Changes to a nanobody designed against ribosomal protein bS20

The target is small ribosomal subunit protein bS20 from Planctomycetota.

Target sequence: MPNTSAAKKYLRQSSARRIRNRAQRSELRTTVRGFLNLMDESPSREEADKRLSQVAKALDQAAAKNLIHSNTASRTKSRLAKLKKKTCA

Starting nanobody, numbered sequentially along the chain: ELQLVESGGGLVQAGGSLTVSCAASGFTVSRLAMGWSRQAPGKERELVAMIYRSGRTEYADTVEGRFTISRDNAKNTLYLQMNSLKPEDTAMYYCVARTILDLGFYFRRKYYWGQGTQVTVSG

Co-folded model of the target and the binder:
């Protein structure tokens, strides 16, 4: 395949986009894990509620960017809320 | 694979002291909430001490002031220093670690247990 200037630019852009998306998904997973770690520290209800809101917002923003499917964001928020309820009951 | 191996149990006279150890593998001891539980004959397992990721500790009322939990990150080992021992402290002592697993459908708190080390307080 010939190395045209347009082909080279396209390959650089697609590679950068793929790397950026992978990094963003990893950052989201780290945010969720941070909430799980908090649940193991016997947090107050207020601290847990505040952090849950922050994580829920991150999930919704990721879904709005099509980084994750909206069903994935909704299911994850539900699972996190159930865990918080058990932890702070 | 996460593994916990206790050691240091034995026979000690009332009023005496003993340290039990828990060697951990498959994780770093500061990365999980960890603790000690005990089970005396005919009784249910009782959580006696916890040390959290933050370093914060909690103790059961029955041992507070007498027992001290600590960890050594360099040796990847959890300790329980037991002072002023009483016959009522006689039990199998178990190391415990806990985490939260992502099972896809829900999150589940998972506990990992060692085999236990026997502490017997006579007199």
């Amino acid at each position: 395949m010939p190395n045209t200037s347009a082909a080279k630019k396209y390959l650089r852009q697609s590679s950068a986009r793929r790397i950026r998306n992978r990094a963003q998904r990893s950052e989201l997973r780290t945010t969720v894990r941070g909430f799980l770690n908090l649940m193991d520290e016997s947090p107050s209800r207020e601290e847990a509620d505040k952090r849950l809101s922050q994580v829920a917002k991150a999930l919704d923003q990721a879904a709005a960017k099509n980084l994750i499917h909206s069903n994935t964001a909704s299911r994850t928020k539900s699972r996190l809320a159930k865990l918080k309820k058990k932890t702070c009951a | 694979e996460l593994q916990l191996v206790e050691s240091g149990g034995g026979l000690v006279q009332a009023g005496g002291s003993l340290t039990v150890s828990c060697a951990a593998s498959g994780f770093t001891v500061s990365r999980l909430a960890m603790g000690w539980s005990r089970q005396a004959p005919g009784k249910e397992r009782e959580l006696v001490a916890m040390i959290y990721r933050s370093g914060r500790t909690e103790y059961a009322d029955t041992v507070e002031g007498r027992f001290t939990i600590s960890r050594d990150n360099a040796k990847n080992t959890l300790y329980l220093q037991m002072n002023s021992l009483k016959p009522e402290d006689t039990a199998m002592y178990y190391c415990v670690a806990r985490t939260i697993l992502d099972l896809g459908f829900y999150f589940r708190r998972k506990y990992y247990w060692g085999q236990g080390t026997q502490v017997t307080v006579s007199g």

All structures and outcomes here are computed predictions, and none has been tested by experiment.

The first mutant carries R53K/T57I/D102A/Y106G. In the starting binder, R53 in CDR2 rests against target N37 and makes a backbone hydrogen bond to target E41, while T57 has no steady contact. In CDR3, D102 forms a salt bridge with target R79, which Y106 only grazes. The calculation favors the mutant, and it becomes the incumbent, the design on which further changes are made.

K53 keeps the backbone bond but leaves N37, and A102 lies against target R33. Binder Y52 and R56 now reach target S42, and F105 reaches target L28, although I100 loses target L83 and R109 loses its salt bridge to target D40. The added contacts may outweigh the losses, but no single change can be credited.

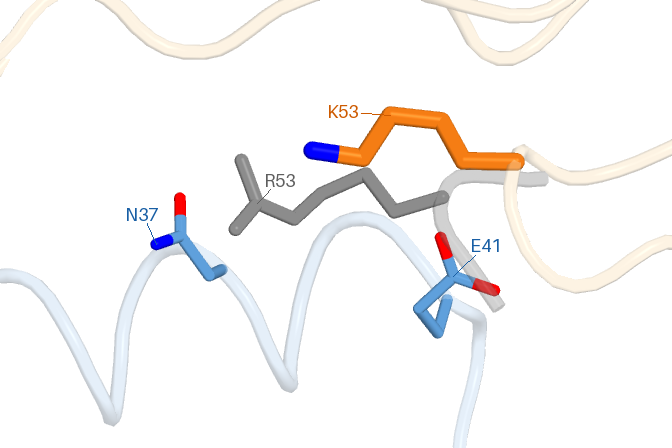
R53K beside target N37 and E41, with the old side chain in gray, the new one in orange and target residues in blue. Only one of the repeated predictions is pictured each time, with dashes for its possible hydrogen bonds; a bond that most other predictions lack is treated as absent in the text.

S54T/E58M/F105V/F107I alters the same two loops. Binder S54 hydrogen-bonds to target E41, and E58 brushes target S42. F105 sits among target L28, R29, V32, I68 and T72, and F107 among target L36, R79, L80 and L83. This mutant ranks far lower and is dropped. It cannot be placed reliably on the target. Replacing both rings with smaller side chains may leave the helical surface poorly covered, though the CDR2 changes could also contribute.

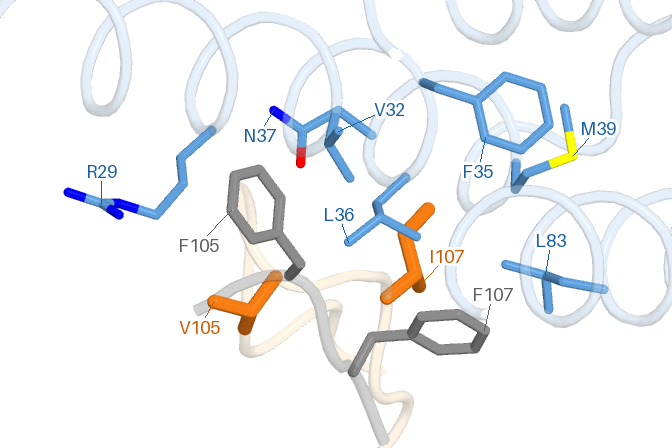
F105V/F107I laid onto the earlier design's pose, with target R29, V32, F35, L36, N37, M39 and L83.

T28S removes a methyl group from a CDR1 residue that has no stable contact with the target. The ranking is essentially unchanged, so the incumbent stays. S28 likewise stays clear of the target, which probably explains the indifference, and the loss of binder F105's contact with target V32 has no evident cost.

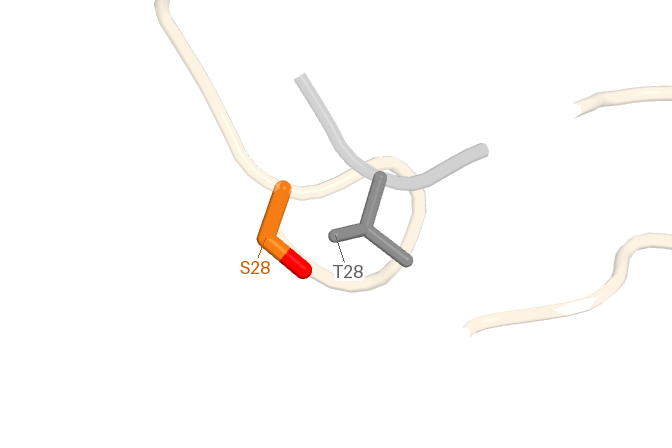
T28S, with no target residue close enough to be drawn.

K53R restores the starting residue at a CDR2 position whose backbone bonds to target E41. The calculation has no real preference, and lysine is retained. R53 makes the same bond, while binder A102 loses target R33. The long, positive side chains appear interchangeable here, as would suit a contact made through the backbone.

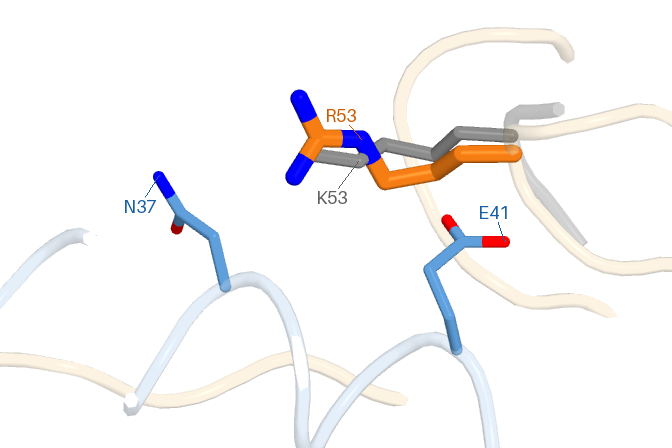
K53R with target N37 and E41.

G104M puts a long side chain on a CDR3 glycine that only skims target R29. The change is disfavored and is not kept. No dependable binding arrangement emerges. Methionine may be too bulky here, or the loop may need a backbone shape that glycine adopts more easily.

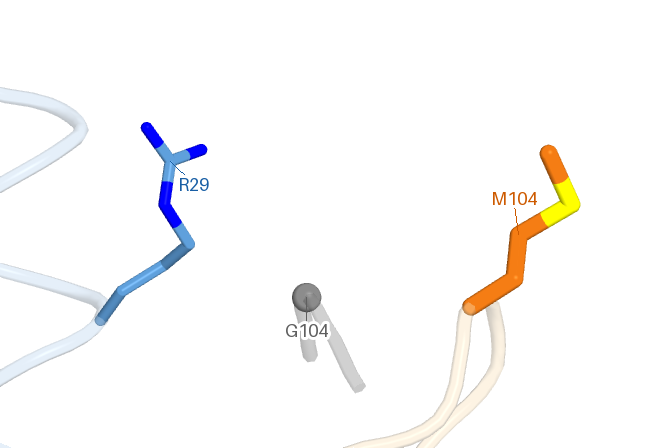
G104M laid onto the earlier design's pose, near target R29.

In CDR1, A33L enlarges a binder alanine lying just within reach of target D40. It ranks below the incumbent, so alanine stays. The position of the mutant on the target is uncertain. A plausible reading is that leucine crowds the acidic side chain without offering it a polar partner.

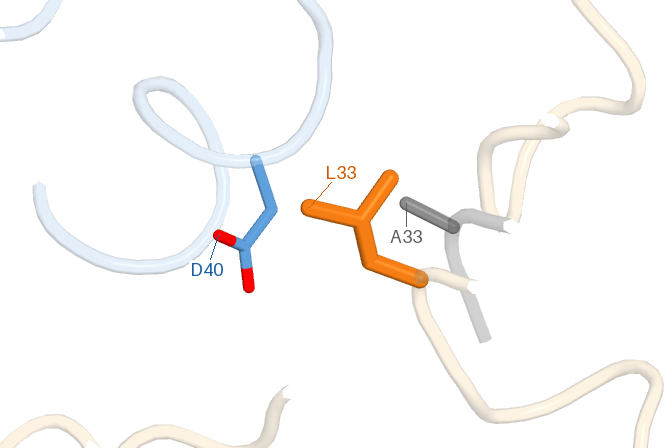
A33L next to target D40.

Next comes Y52L/S54N/I100V/G106S. Binder Y52 lies against target E41 and S42, and S54 hydrogen-bonds to E41 through both backbone and side chain. I100 contacts target L36 and D40, with a backbone bond to the latter, and G106 grazes target R79. The calculation disfavors the combination, and it is set aside.

L52 and N54 merely touch E41, and V100 keeps only L36. Binder K53 loses its bond to E41, and R56 its bond to S42. New links from binder E58 to S42 and from R109 to D40 apparently do not compensate. The thinner hydrogen-bond network around target D40 to S42 is a likely cause, though it cannot be assigned to one change.

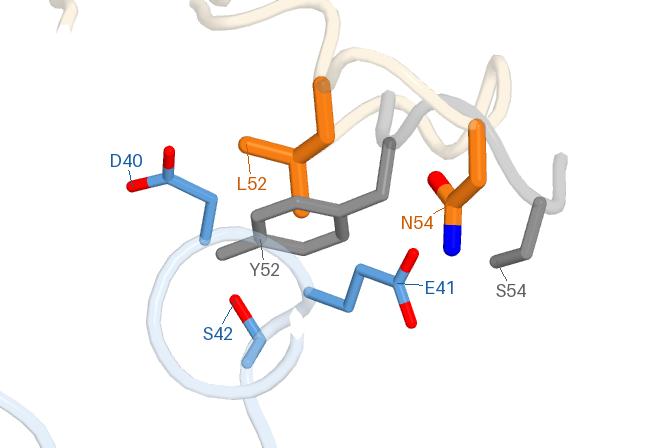
Y52L/S54N with target D40, E41 and S42.

E58T/I100T/F105Y/F107Y places a hydroxyl at each changed position. Binder E58 is marginally in contact with target S42, I100 meets target L36 and D40, and the phenylalanines cover the patches around target L28 and L83. The mutant ranks about level with the incumbent and is not adopted.

T58 has no steady contact, while T100 touches L36 and hydrogen-bonds to D40. Y105 trades target V32 for T76, and Y107 loses target L80 but keeps its other neighbors. Binder R109 regains its salt bridge to D40, and A102 leaves target R33. The retained aromatic rings probably preserve most of the packing, although gains and losses could also be cancelling.

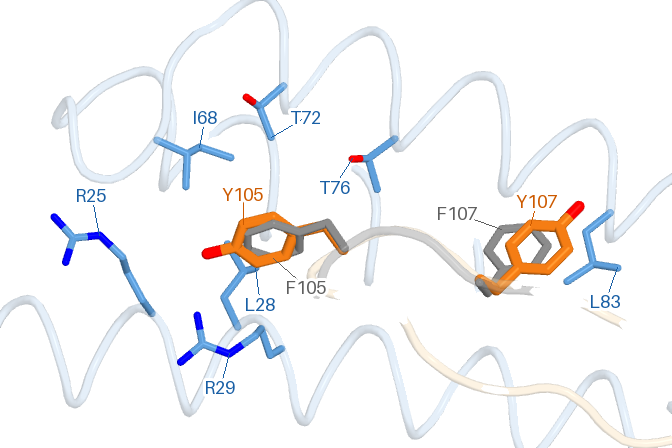
F105Y/F107Y among target R25, L28, R29, I68, T72, T76 and L83.

Y111E introduces an acid in place of a CDR3 tyrosine with no lasting target contact. The mutant ranks higher and becomes the incumbent. E111 does not engage the target either, but binder I100 gains target M39 and L83, and R109 also reaches L83. Binder R98 loses its salt bridge and hydrogen bond to target D40, and A102 loses target R33. The benefit seems indirect, perhaps a shift in CDR3 that improves nonpolar packing.

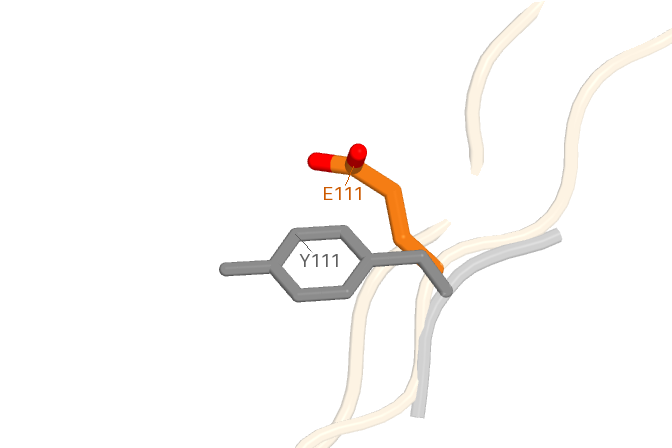
Y111E, with no target residue near enough to show.

K53N shortens and neutralizes a binder lysine that, in the new incumbent, lies against target D40 and forms a salt bridge with it, besides its backbone bond to target E41. The calculation prefers lysine, which stays. N53 keeps only the backbone bond. The recently gained packing by I100 and R109 also disappears, although R109 adds a hydrogen bond to target T87. Since arginine is tolerated in the earlier background, a long, positive side chain seems to suit this acidic spot.

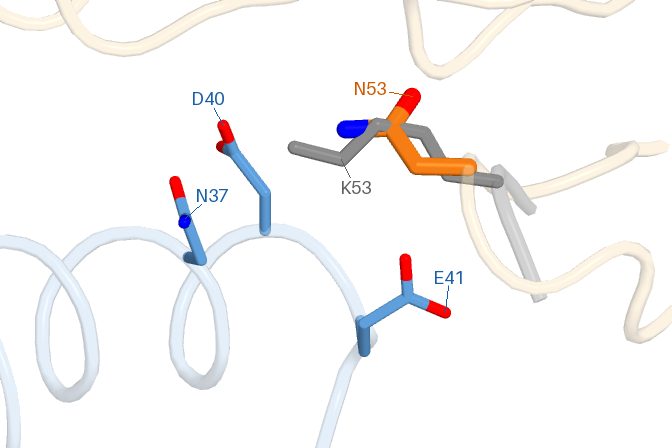
K53N with target N37, D40 and E41.

Y52N replaces the CDR2 ring that rests on target E41 and S42 with a small amide. It is strongly disfavored and is discarded. The prediction settles on no credible complex. The broad face of tyrosine likely supports this stretch of the target in a way asparagine cannot, consistent with the reduced contact made by leucine.

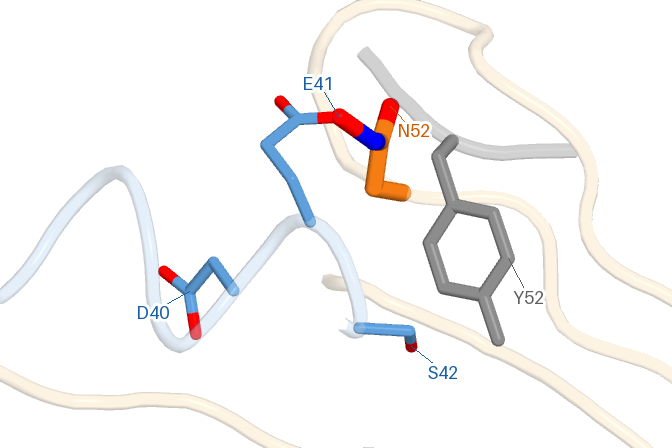
Y52N with target D40, E41 and S42.

R56T changes the CDR2 arginine that hydrogen-bonds to the target backbone at E41 and S42. The ranking falls, and the incumbent stands. T56 makes no steady contact, binder E58 picks up a bond to S42, and F105 loses target V32. Threonine is presumably too short to reach the backbone carbonyls available to arginine.

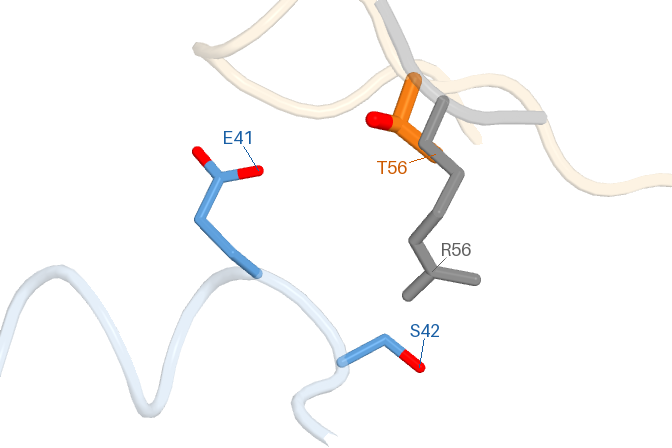
R56T with target E41 and S42.

F107D puts a carboxylate where the binder's ring meets target L36, R79, L80 and L83. This ranks far below the incumbent, so phenylalanine remains. No reliable interface is predicted. Although R79 could offer an opposite charge, the patch is mostly leucine, and losing the ring while burying an acid there is probably costly.

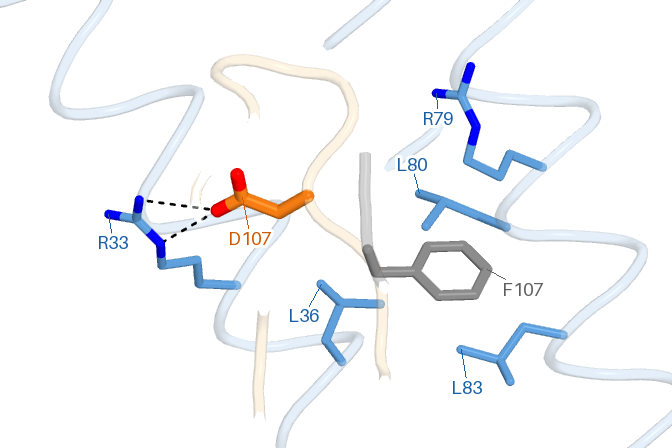
F107D among target R33, L36, R79, L80 and L83.

S54Y/I100N/G106F/F107Y spans both contact loops. Binder S54 bonds to target E41, and I100 touches target L36, M39, D40 and L83. G106 skims target L36 and R79, beside F107 on the leucine patch. The calculation strongly disfavors the mutant, and none of it is carried forward. Its placement is too uncertain to read contacts from. Because F107Y is tolerated in another combination, suspicion falls more on the bulk at 54 and 106 or the amide at 100, but none is isolated.

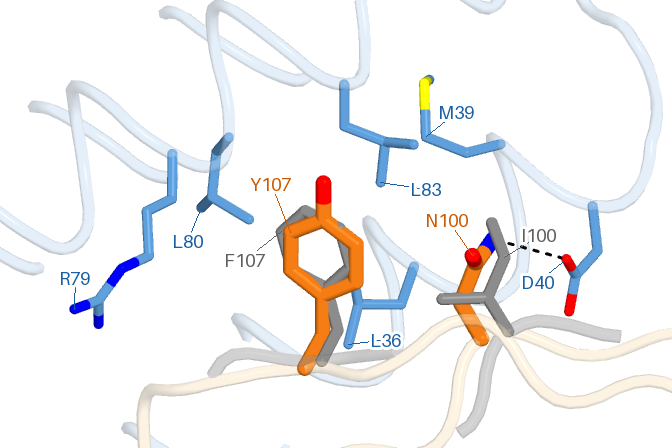
I100N/F107Y with target L36, M39, D40, R79, L80 and L83.

K110L swaps a charged CDR3 residue with no stable target contact for a nonpolar one. The change is favored and joins the incumbent. L110 also stays off the target, and the only gain is the return of binder A102 to target R33. The contacts explain little here, though an effect on loop shape is possible.

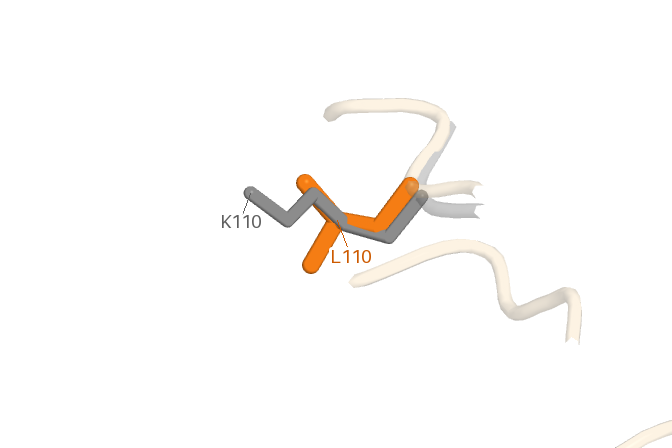
K110L, with no target residue within drawing distance.

Y52R/K53R/A102D/F105L again changes both loops. Binder Y52 lies on target E41 and S42, and K53 bonds to target D40 and E41. A102 touches target R33, and F105 covers target L28, R29, V32 and I68. The mutant ranks much lower, leaving the incumbent in place. It has no trustworthy position on the target. R53 and D102 both occur in the starting design, so the lost rings at 52 and 105 are the likelier causes, and the result for Y52N supports a role for the first.

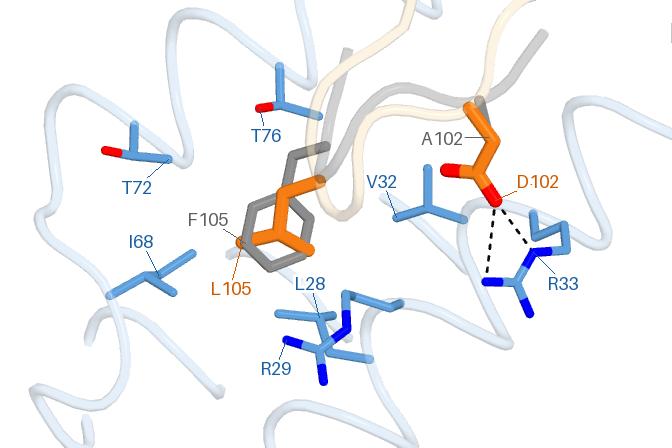
F105L/A102D with target L28, R29, V32, R33, I68, T72 and T76.

The best design overall carries R53K/T57I/D102A/Y106G/K110L/Y111E. It ranks far above the start, and its interface is predicted with moderate confidence.

Final sequence: ELQLVESGGGLVQAGGSLTVSCAASGFTVSRLAMGWSRQAPGKERELVAMIYKSGRIEYADTVEGRFTISRDNAKNTLYLQMNSLKPEDTAMYYCVARTILALGFGFRRLEYWGQGTQVTVSG

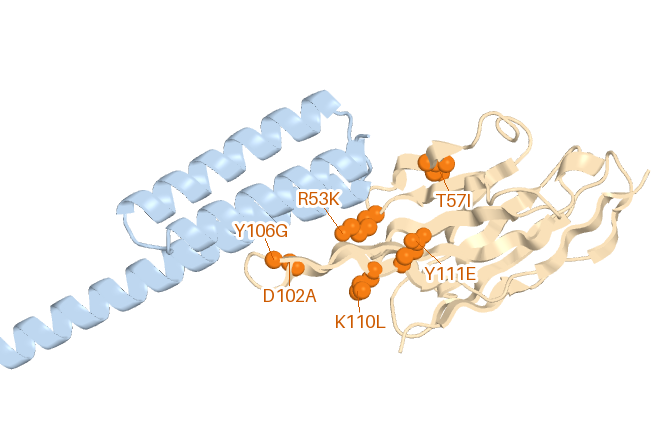
The whole final complex, with the target in pale blue, the binder in pale orange and side chains that differ from the start as orange spheres.

The predictions favor a binder that serves two kinds of surface. At target D40, E41 and S42, where an acidic helix end runs into a loop, they favor a CDR2 with an aromatic ring at 52, a long positive side chain at 53, a small hydrogen-bonding residue at 54 and arginine at 56 to reach the target backbone. The preference at 54 is inferred only from contacts and combined changes.

On the target's helices they favor nonpolar packing from CDR3: I100 against target L36, M39 and L83, a ring at 105 over target L28, V32 and I68, and another at 107 over target L36, L80 and L83. Of these positions only 107 is tested alone, and one combination tolerates threonine at 100 with tyrosine at both ring positions. Binder L110 and E111 are each favored without steady target contact, so residues beside the interface matter too.

The calculations argue against removing the interface rings, placing an acid on the leucine patch, shortening the basic side chains at binder 53 and 56, and adding bulk at binder A33 or G104.